# Editing a minibinder against a DUF1284 domain-containing protein

The target is a DUF1284 domain-containing protein from Hyphomicrobiales.

Target sequence: MTVELRGHHLLCMLTFVGKGYNPAFTANYLRIVERLNTGEDIRLVAGPDDICQCLIETEDEPHCFNDSVIERDASAIEEVQKVLGRALPMGEAFSLSGPEIAKLRAAYQEGRMQQACGGCEWQETCRAIARRGFPGACLQ

Starting binder: SLFLYALKNPKPRMPFLMAVYYDFLDEIEEMAANGKITPEELKEYEAFAERLFEEYEAAIYRNQ

A model of the two together, with the target as the first chain:
Amino acid sequence: MTVELRGHHLLCMLTFVGKGYNPAFTANYLRIVERLNTGEDIRLVAGPDDICQCLIETEDEPHCFNDSVIERDASAIEEVQKVLGRALPMGEAFSLSGPEIAKLRAAYQEGRMQQACGGCEWQETCRAIARRGFPGACLQ
Amino acid sequence: SLFLYALKNPKPRMPFLMAVYYDFLDEIEEMAANGKITPEELKEYEAFAERLFEEYEAAIYRNQ
Repeated sequence: MTVELRGHHLLCMLTFVGKGYNPAFTANYLRIVERLNTGEDIRLVAGPDDICQCLIETEDEPHCFNDSVIERDASAIEEVQKVLGRALPMGEAFSLSGPEIAKLRAAYQEGRMQQACGGCEWQETCRAIARRGFPGACLQ
Repeated sequence: SLFLYALKNPKPRMPFLMAVYYDFLDEIEEMAANGKITPEELKEYEAFAERLFEEYEAAIYRNQ
């Protein structure tokens, strides 16, 4: 099985601490992170991904279809590739190692890649989690 | 503080609740670092903030 993720969720998962929009969304996100923690690959997708699925079913116009989110996806992928020093082709399976996740977290904490979160309702929360050293972050 | 004011909002969304909670923790930690409150007072404020966060978190989920 491969986890489908849109681009900006590469950044969001760095600061995910088990709290989300509602219990169903959060439970789904926890399952996805556990799959990644056990070594499942990621496939980047355009538009809604496995994390979005719960919101699509529970909201009339989920934020995951906003045009600004598509721009954030592209920006996030570009920034992650710069930090990791490798390409992450859309639609191809890849994995992130523990050291790579740590590298992304360090870069995010320094202020890099945070512009990809512009306009996100979680922006201030993610910045605060990063500032405090990612306490309770679920992705390993 | 902004945390206490924000919690007068009858239905805060989770990202907002978390943001104001962390801002409050930063504030009281800075106050303790500057000697404005004692380490014991800091622990009391942290426990108070945690109880309030949990209470509002439960309220958010009750309305799902």

All structures here are computed, and every effect on binding is an estimate that no experiment has tested.

## Helices 2 and 3

The first candidate combines Asp26→Tyr, Glu46→Tyr and Tyr61→Phe. With these edits, the binder likely ranks above the starting design in predicted binding. On helix 2, Asp26 forms salt bridges with target Arg131 and Arg132, whereas Tyr26 lies against both, plausibly because an aromatic ring suits arginine's long chain and flat charged tip. On helix 3, position 46 goes from no stable contact to grazing target Arg132, and Phe61 still meets target Asn22 and Pro23 without the hydroxyl. No edit can be credited alone, and all three pass into the baseline.

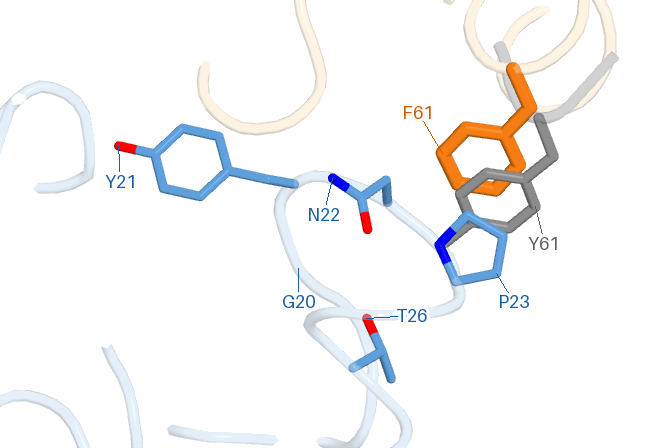
Tyr61→Phe near target Tyr21, Asn22 and Pro23, with the old side chain gray, the new one orange and target residues blue. In every panel, a dashed line is a polar contact in that particular model; the discussion ignores those that don't recur across predictions.

For the binder carrying Asp23→Leu and Leu25→Phe, predicted association is disfavored relative to the baseline. Leu23 gives up the aspartate's salt bridge to target Arg131 and finds no replacement, while Phe25 contacts target Arg132 as leucine does. Binder Ala19 also parts from target Glu124 and Thr125, suggesting that helix 2 sits less well. Neither edit is kept.

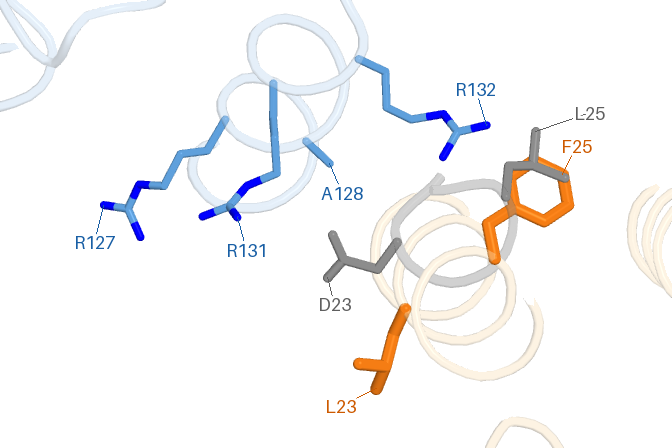
Leu25→Phe and Asp23→Leu near target Ala128, Arg131 and Arg132.

Following Phe24→Tyr and Asn34→Gln, predicted affinity stays about level with the baseline. Neither helix 2 position engages the target before or after these conservative edits, which fits the outcome. The baseline stands.

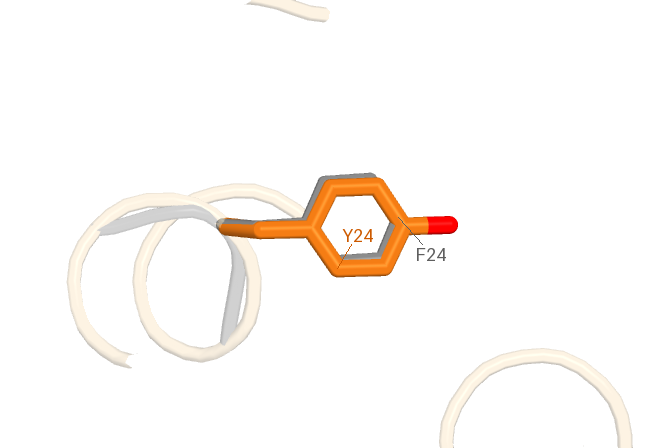
Phe24→Tyr, with no target residue close enough to draw.

The Met18→Trp and Tyr26→Pro variant is predicted to bind far worse than the baseline. It cannot be placed reliably on the target, so its contacts are unknown. In the baseline, Met18 nestles among target Lys19, Trp122 and Thr125, where a rigid indole may not fit. Proline removes the ring at position 26 and could distort helix 2. Either might be responsible, and both are dropped.

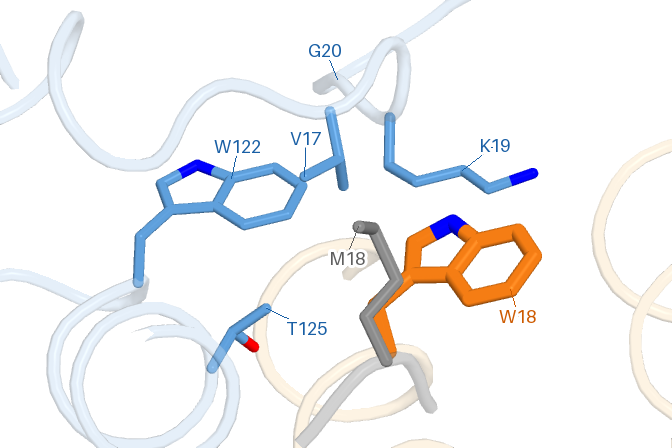
Met18→Trp with target Lys19, Trp122 and Thr125.

## Helix 2 and the loop before it

With Pro12→Leu and Phe16→Glu, the binder is expected to rank above the baseline. Neither loop position 12 nor helix position 16 holds a steady target contact, before or after. Binder Tyr22 gains contact with target Val17, but the contacts offer little further explanation. Replacing an unused hydrophobic ring with glutamate, which suits the start of a helix, may help the binder's own fold. Both edits join the baseline.

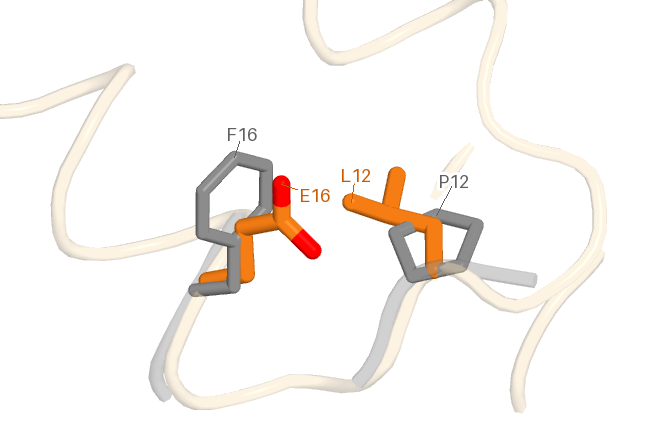
Pro12→Leu and Phe16→Glu, with no target residue within drawing range.

For the binder carrying Asp23→Ser and Tyr26→Ile, modeled association is on par with the baseline. Ser23 loses the salt bridge to target Arg131, while Ile26 keeps contact with target Arg131 and Arg132 and adds Ala128. The bridge therefore seems dispensable here, unless the added packing offsets its loss. The baseline is unchanged.

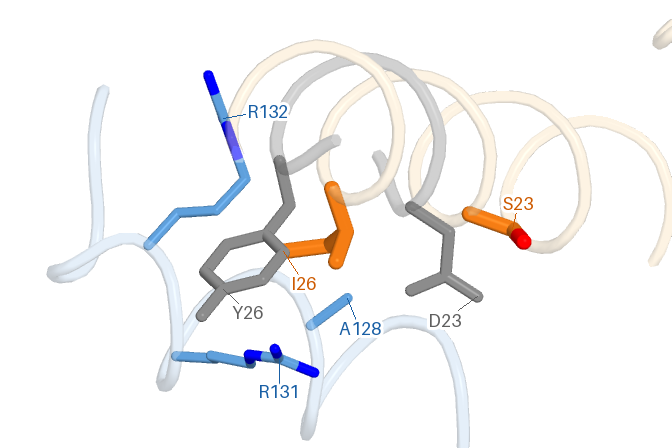
Tyr26→Ile and Asp23→Ser beside target Ala128, Arg131 and Arg132.

## Helix 3 and the C-terminus

Following Phe53→Ala and Gln64→Met, predicted affinity falls far below the baseline. Phe53 on helix 3 rests against target Lys19, which alanine no longer reaches. Terminal Gln64 hydrogen-bonds to the backbone of target Tyr21, whereas methionine, lacking the amide, leans on target Asn22. Either loss could matter, and neither edit is retained.

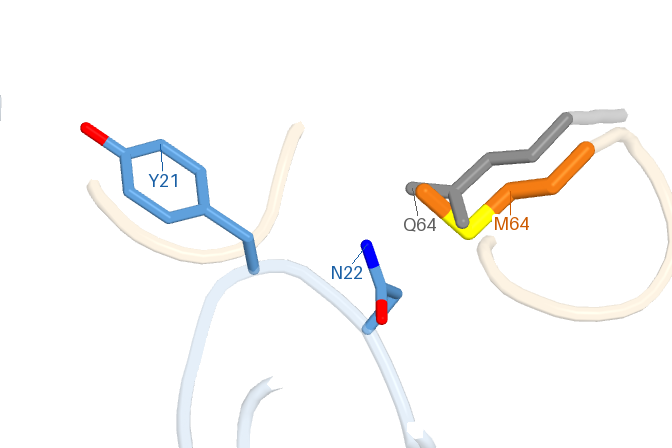
Gln64→Met near target Tyr21 and Asn22.

The Phe53→Val and Gln64→Glu variant is predicted to bind worse than the baseline. Val53 only brushes target Lys19. Glu64, whose charged side chain cannot donate a hydrogen bond, loses the link to target Tyr21. The salt bridge from binder Asp23 to target Arg131 also disappears. Positions 53 and 64 again change together, so their roles remain entangled, and the baseline stays.

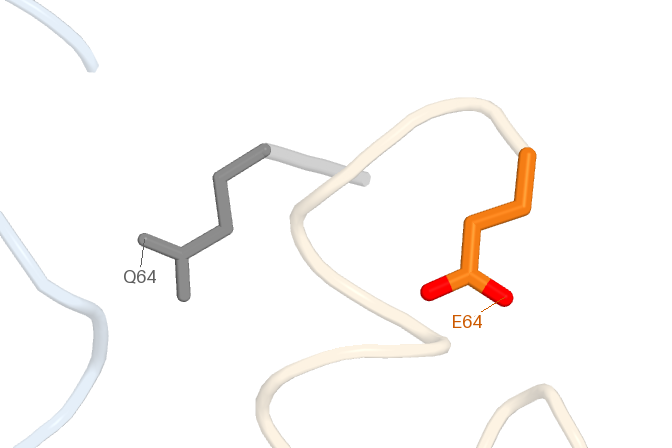
Gln64→Glu, with the old binder overlaid on the new pose and no target residue near enough to draw.

With Leu25→Glu and Phe61→Trp, the binder likely ranks far below the baseline in predicted binding. Glu25 keeps leucine's contact with target Arg132 and adds a salt bridge, and Trp61 still meets target Asn22 and Pro23. However, binder Met14 loses target Gly20 and Tyr21, so the larger ring may disturb the fit along that loop. The extra salt bridge does not rescue the pair, which is discarded.

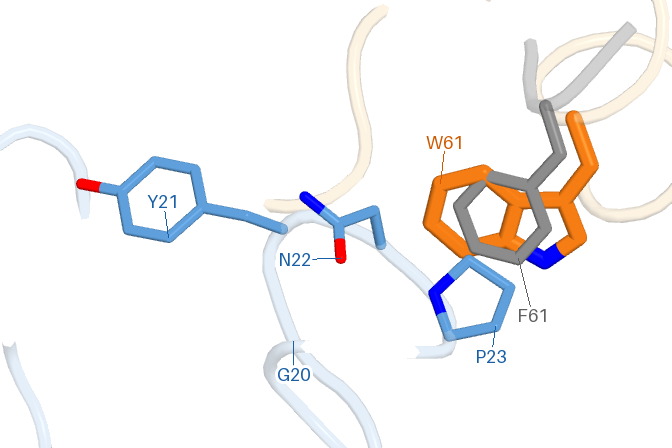
Phe61→Trp beside target Gly20, Tyr21, Asn22 and Pro23.

## Across the binding face

For the binder carrying Pro15→Met, Phe53→Tyr and Phe61→Leu, predicted association is strongly disfavored relative to the baseline. Met15 preserves proline's contacts with target Glu121 and Trp122 and its backbone hydrogen bond to target Thr125. Tyr53 stays against target Lys19, while Leu61 keeps target Pro23 but loses Asn22. These modest changes hardly explain so large a drop, though losing proline's rigidity might contribute. None is carried forward.

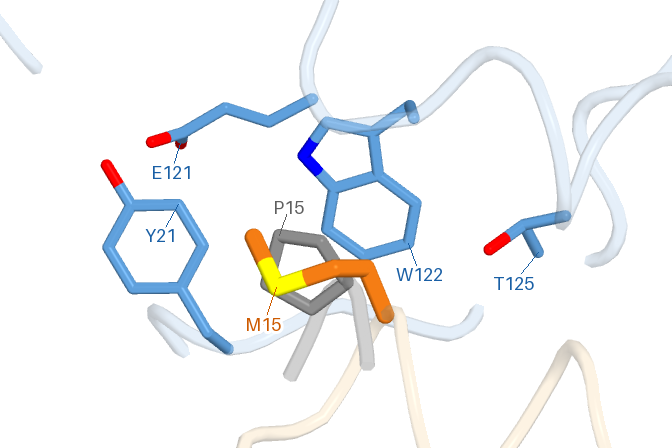
Pro15→Met among target Tyr21, Glu121, Trp122 and Thr125.

After Arg13→Gln, Ala19→Leu and Tyr26→Ile, computed affinity decreases sharply from the baseline. Neutral Gln13 loses the loop's salt bridge to target Glu121. Leu19 meets target Glu124 and Thr125 as alanine does, but with more bulk, and Ile26 again adds target Ala128. Since Ile26 is tolerated alongside Ser23, the lost charge or crowding at position 19 seems the likelier cause. The baseline holds.

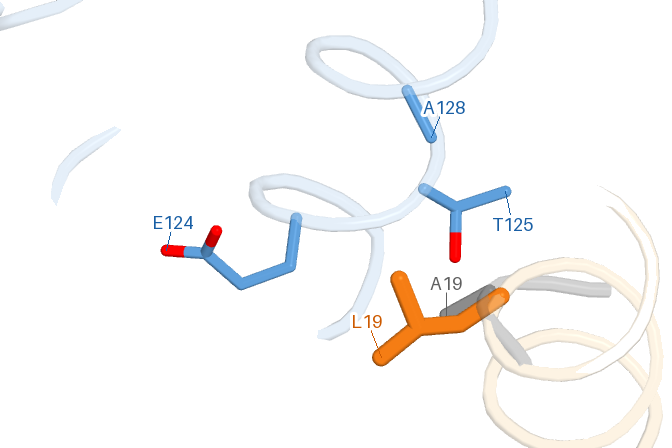
Ala19→Leu facing target Glu124, Thr125 and Ala128.

The Leu25→Ala, Glu29→Arg and Gln64→Ile variant is expected to bind far worse than the baseline. No trustworthy bound arrangement emerges, so only the old contacts offer clues. Leu25 lies against target Arg132 and Glu29 pairs with its charge, so the edits shrink one partner and make the other potentially repulsive. Isoleucine also lacks the amide available to bond with target Tyr21. All three are set aside.

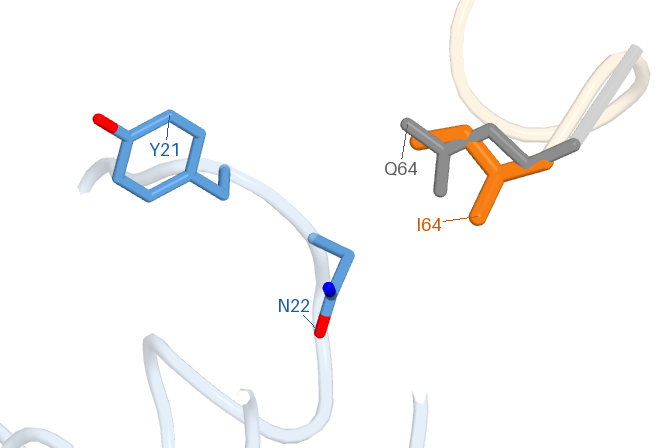
Gln64→Ile with target Tyr21 and Asn22.

With Met14→Tyr and Tyr26→Trp, the binder likely ranks alongside the baseline in predicted binding. Tyr14 keeps methionine's contacts with target Gly20 and Trp122 and trades Tyr21 for Lys19. Trp26 covers target Arg131 and Arg132 as tyrosine does. Both helix 2 sites appear to have room for larger side chains, without net benefit, so the baseline remains.

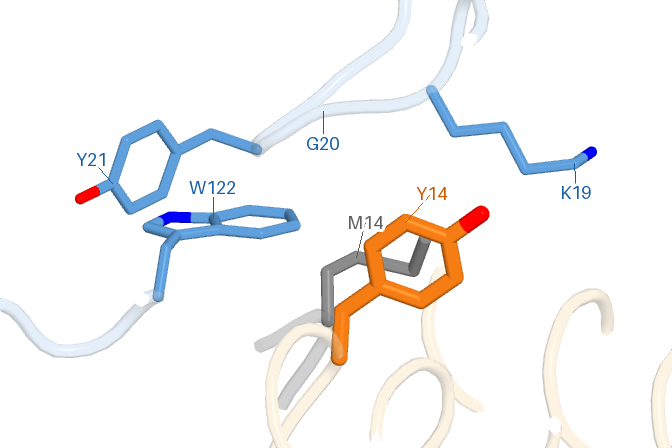
Met14→Tyr near target Lys19, Gly20, Tyr21 and Trp122.

For the binder carrying Asp23→Gly, Tyr26→Asp and Gln64→Asn, modeled association is disfavored relative to the baseline. Asp26 recovers its original salt bridges to target Arg131 and Arg132, but Gly23 loses the one to Arg131 and may loosen the helix. The shorter Asn64 only skims target Tyr21 and Asn22, without the hydrogen bond. The causes cannot be separated, and the edits are not kept.

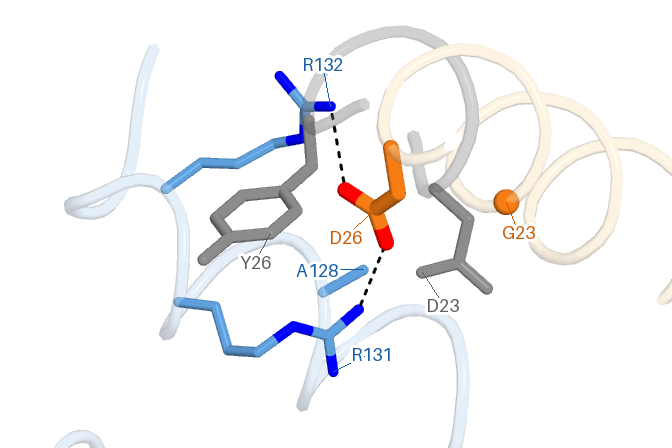
Tyr26→Asp and Asp23→Gly near target Ala128, Arg131 and Arg132.

## The outer surface and the loop contacts

Following Tyr5→Glu and Phe48→Glu, predicted affinity increases over the baseline. These positions, on helices 1 and 3, make no lasting target contact in either form, so contacts do not explain the gain. Glutamate may suit solvent-facing sites better than aromatic rings do, or complement the target's basic residues from a distance. Both edits enter the baseline.

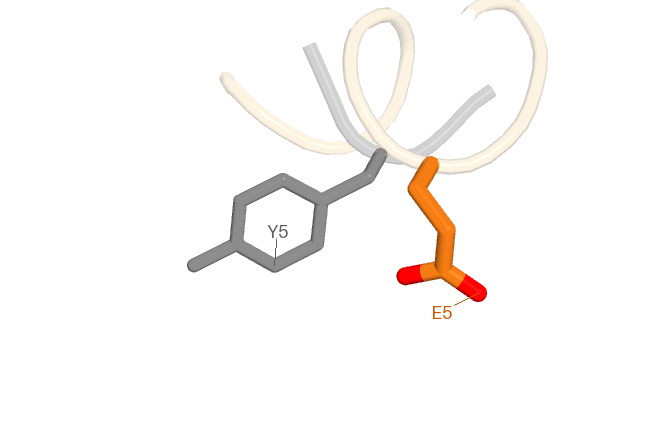
Tyr5→Glu, with no target residue close enough to appear.

The Arg13→Lys and Phe61→Trp variant is predicted to bind far worse than the baseline. Lys13 keeps the positive charge yet loses the salt bridge to target Glu121, perhaps for lack of arginine's reach. Trp61 adds target Tyr21 to its contacts, while binder Gln64 loses its hydrogen bond there and binder Met14 leaves target Gly20. Both Trp61 candidates thus show losses along this loop, although neither isolates the edit. The pair is dropped.

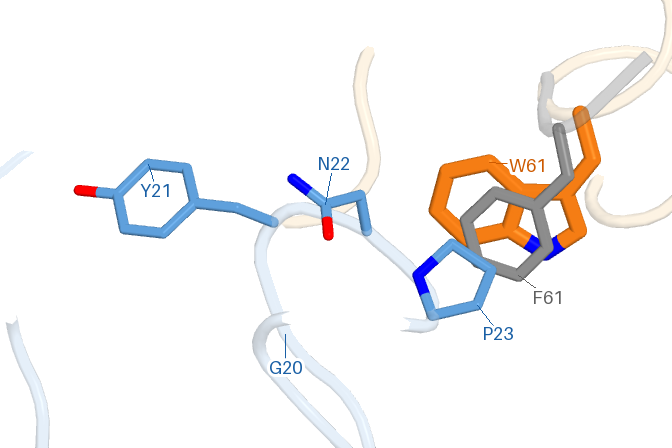
Phe61→Trp with target Gly20, Tyr21, Asn22 and Pro23.

## The whole interface

The best design carries Tyr5→Glu, Pro12→Leu, Phe16→Glu, Asp26→Tyr, Glu46→Tyr, Phe48→Glu and Tyr61→Phe. It is predicted to bind far better than the start, and its interface is modeled with confidence.

Final binder: SLFLEALKNPKLRMPELMAVYYDFLYEIEEMAANGKITPEELKEYYAEAERLFEEYEAAIFRNQ

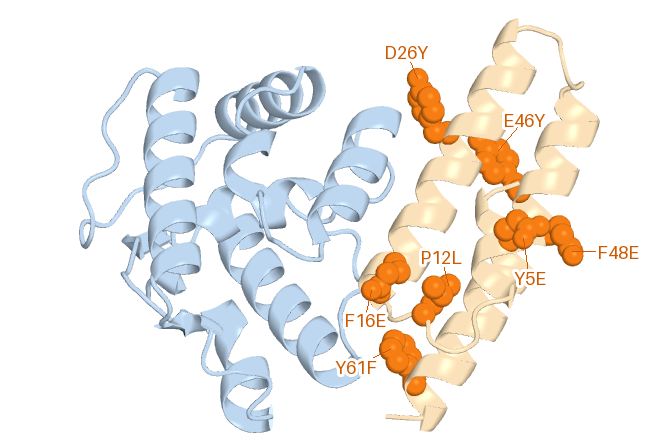
The final complex, with the target pale blue, the binder pale orange and side chains that differ from the start as orange spheres.

The predictions favor a binder whose helix 2 lays a largely nonpolar strip on the target: Met14 at target Gly20 and Tyr21, Pro15 and Met18 around target Trp122 and Thr125, a small Ala19 at target Glu124, and Tyr22 against target Val17, Ala128, Ile129 and Arg132. Target Arg131 and Arg132 appear best served by a mix of acids, at binder positions 23 and 29, and packing side chains, at 25 and 26. Positions 14 and 26 tolerate some variety among bulky residues.

Around this strip, the favored design keeps Arg13 paired with target Glu121, Phe53 and Glu57 on target Lys19, Phe61 on target Asn22 and Pro23, and Gln64 bonded to the backbone of target Tyr21. Away from the contacts, candidates that replace aromatic residues with glutamate fare well.

The predictions disfavor candidates that replace Arg13, Pro15, Leu25 or Gln64, shrink Phe53, put tryptophan or leucine at 61, enlarge 18 or 19, reverse the charge at 29, or place proline or glycine in the middle of helix 2. Each of these edits is tried only in combination, so each caution is an inference.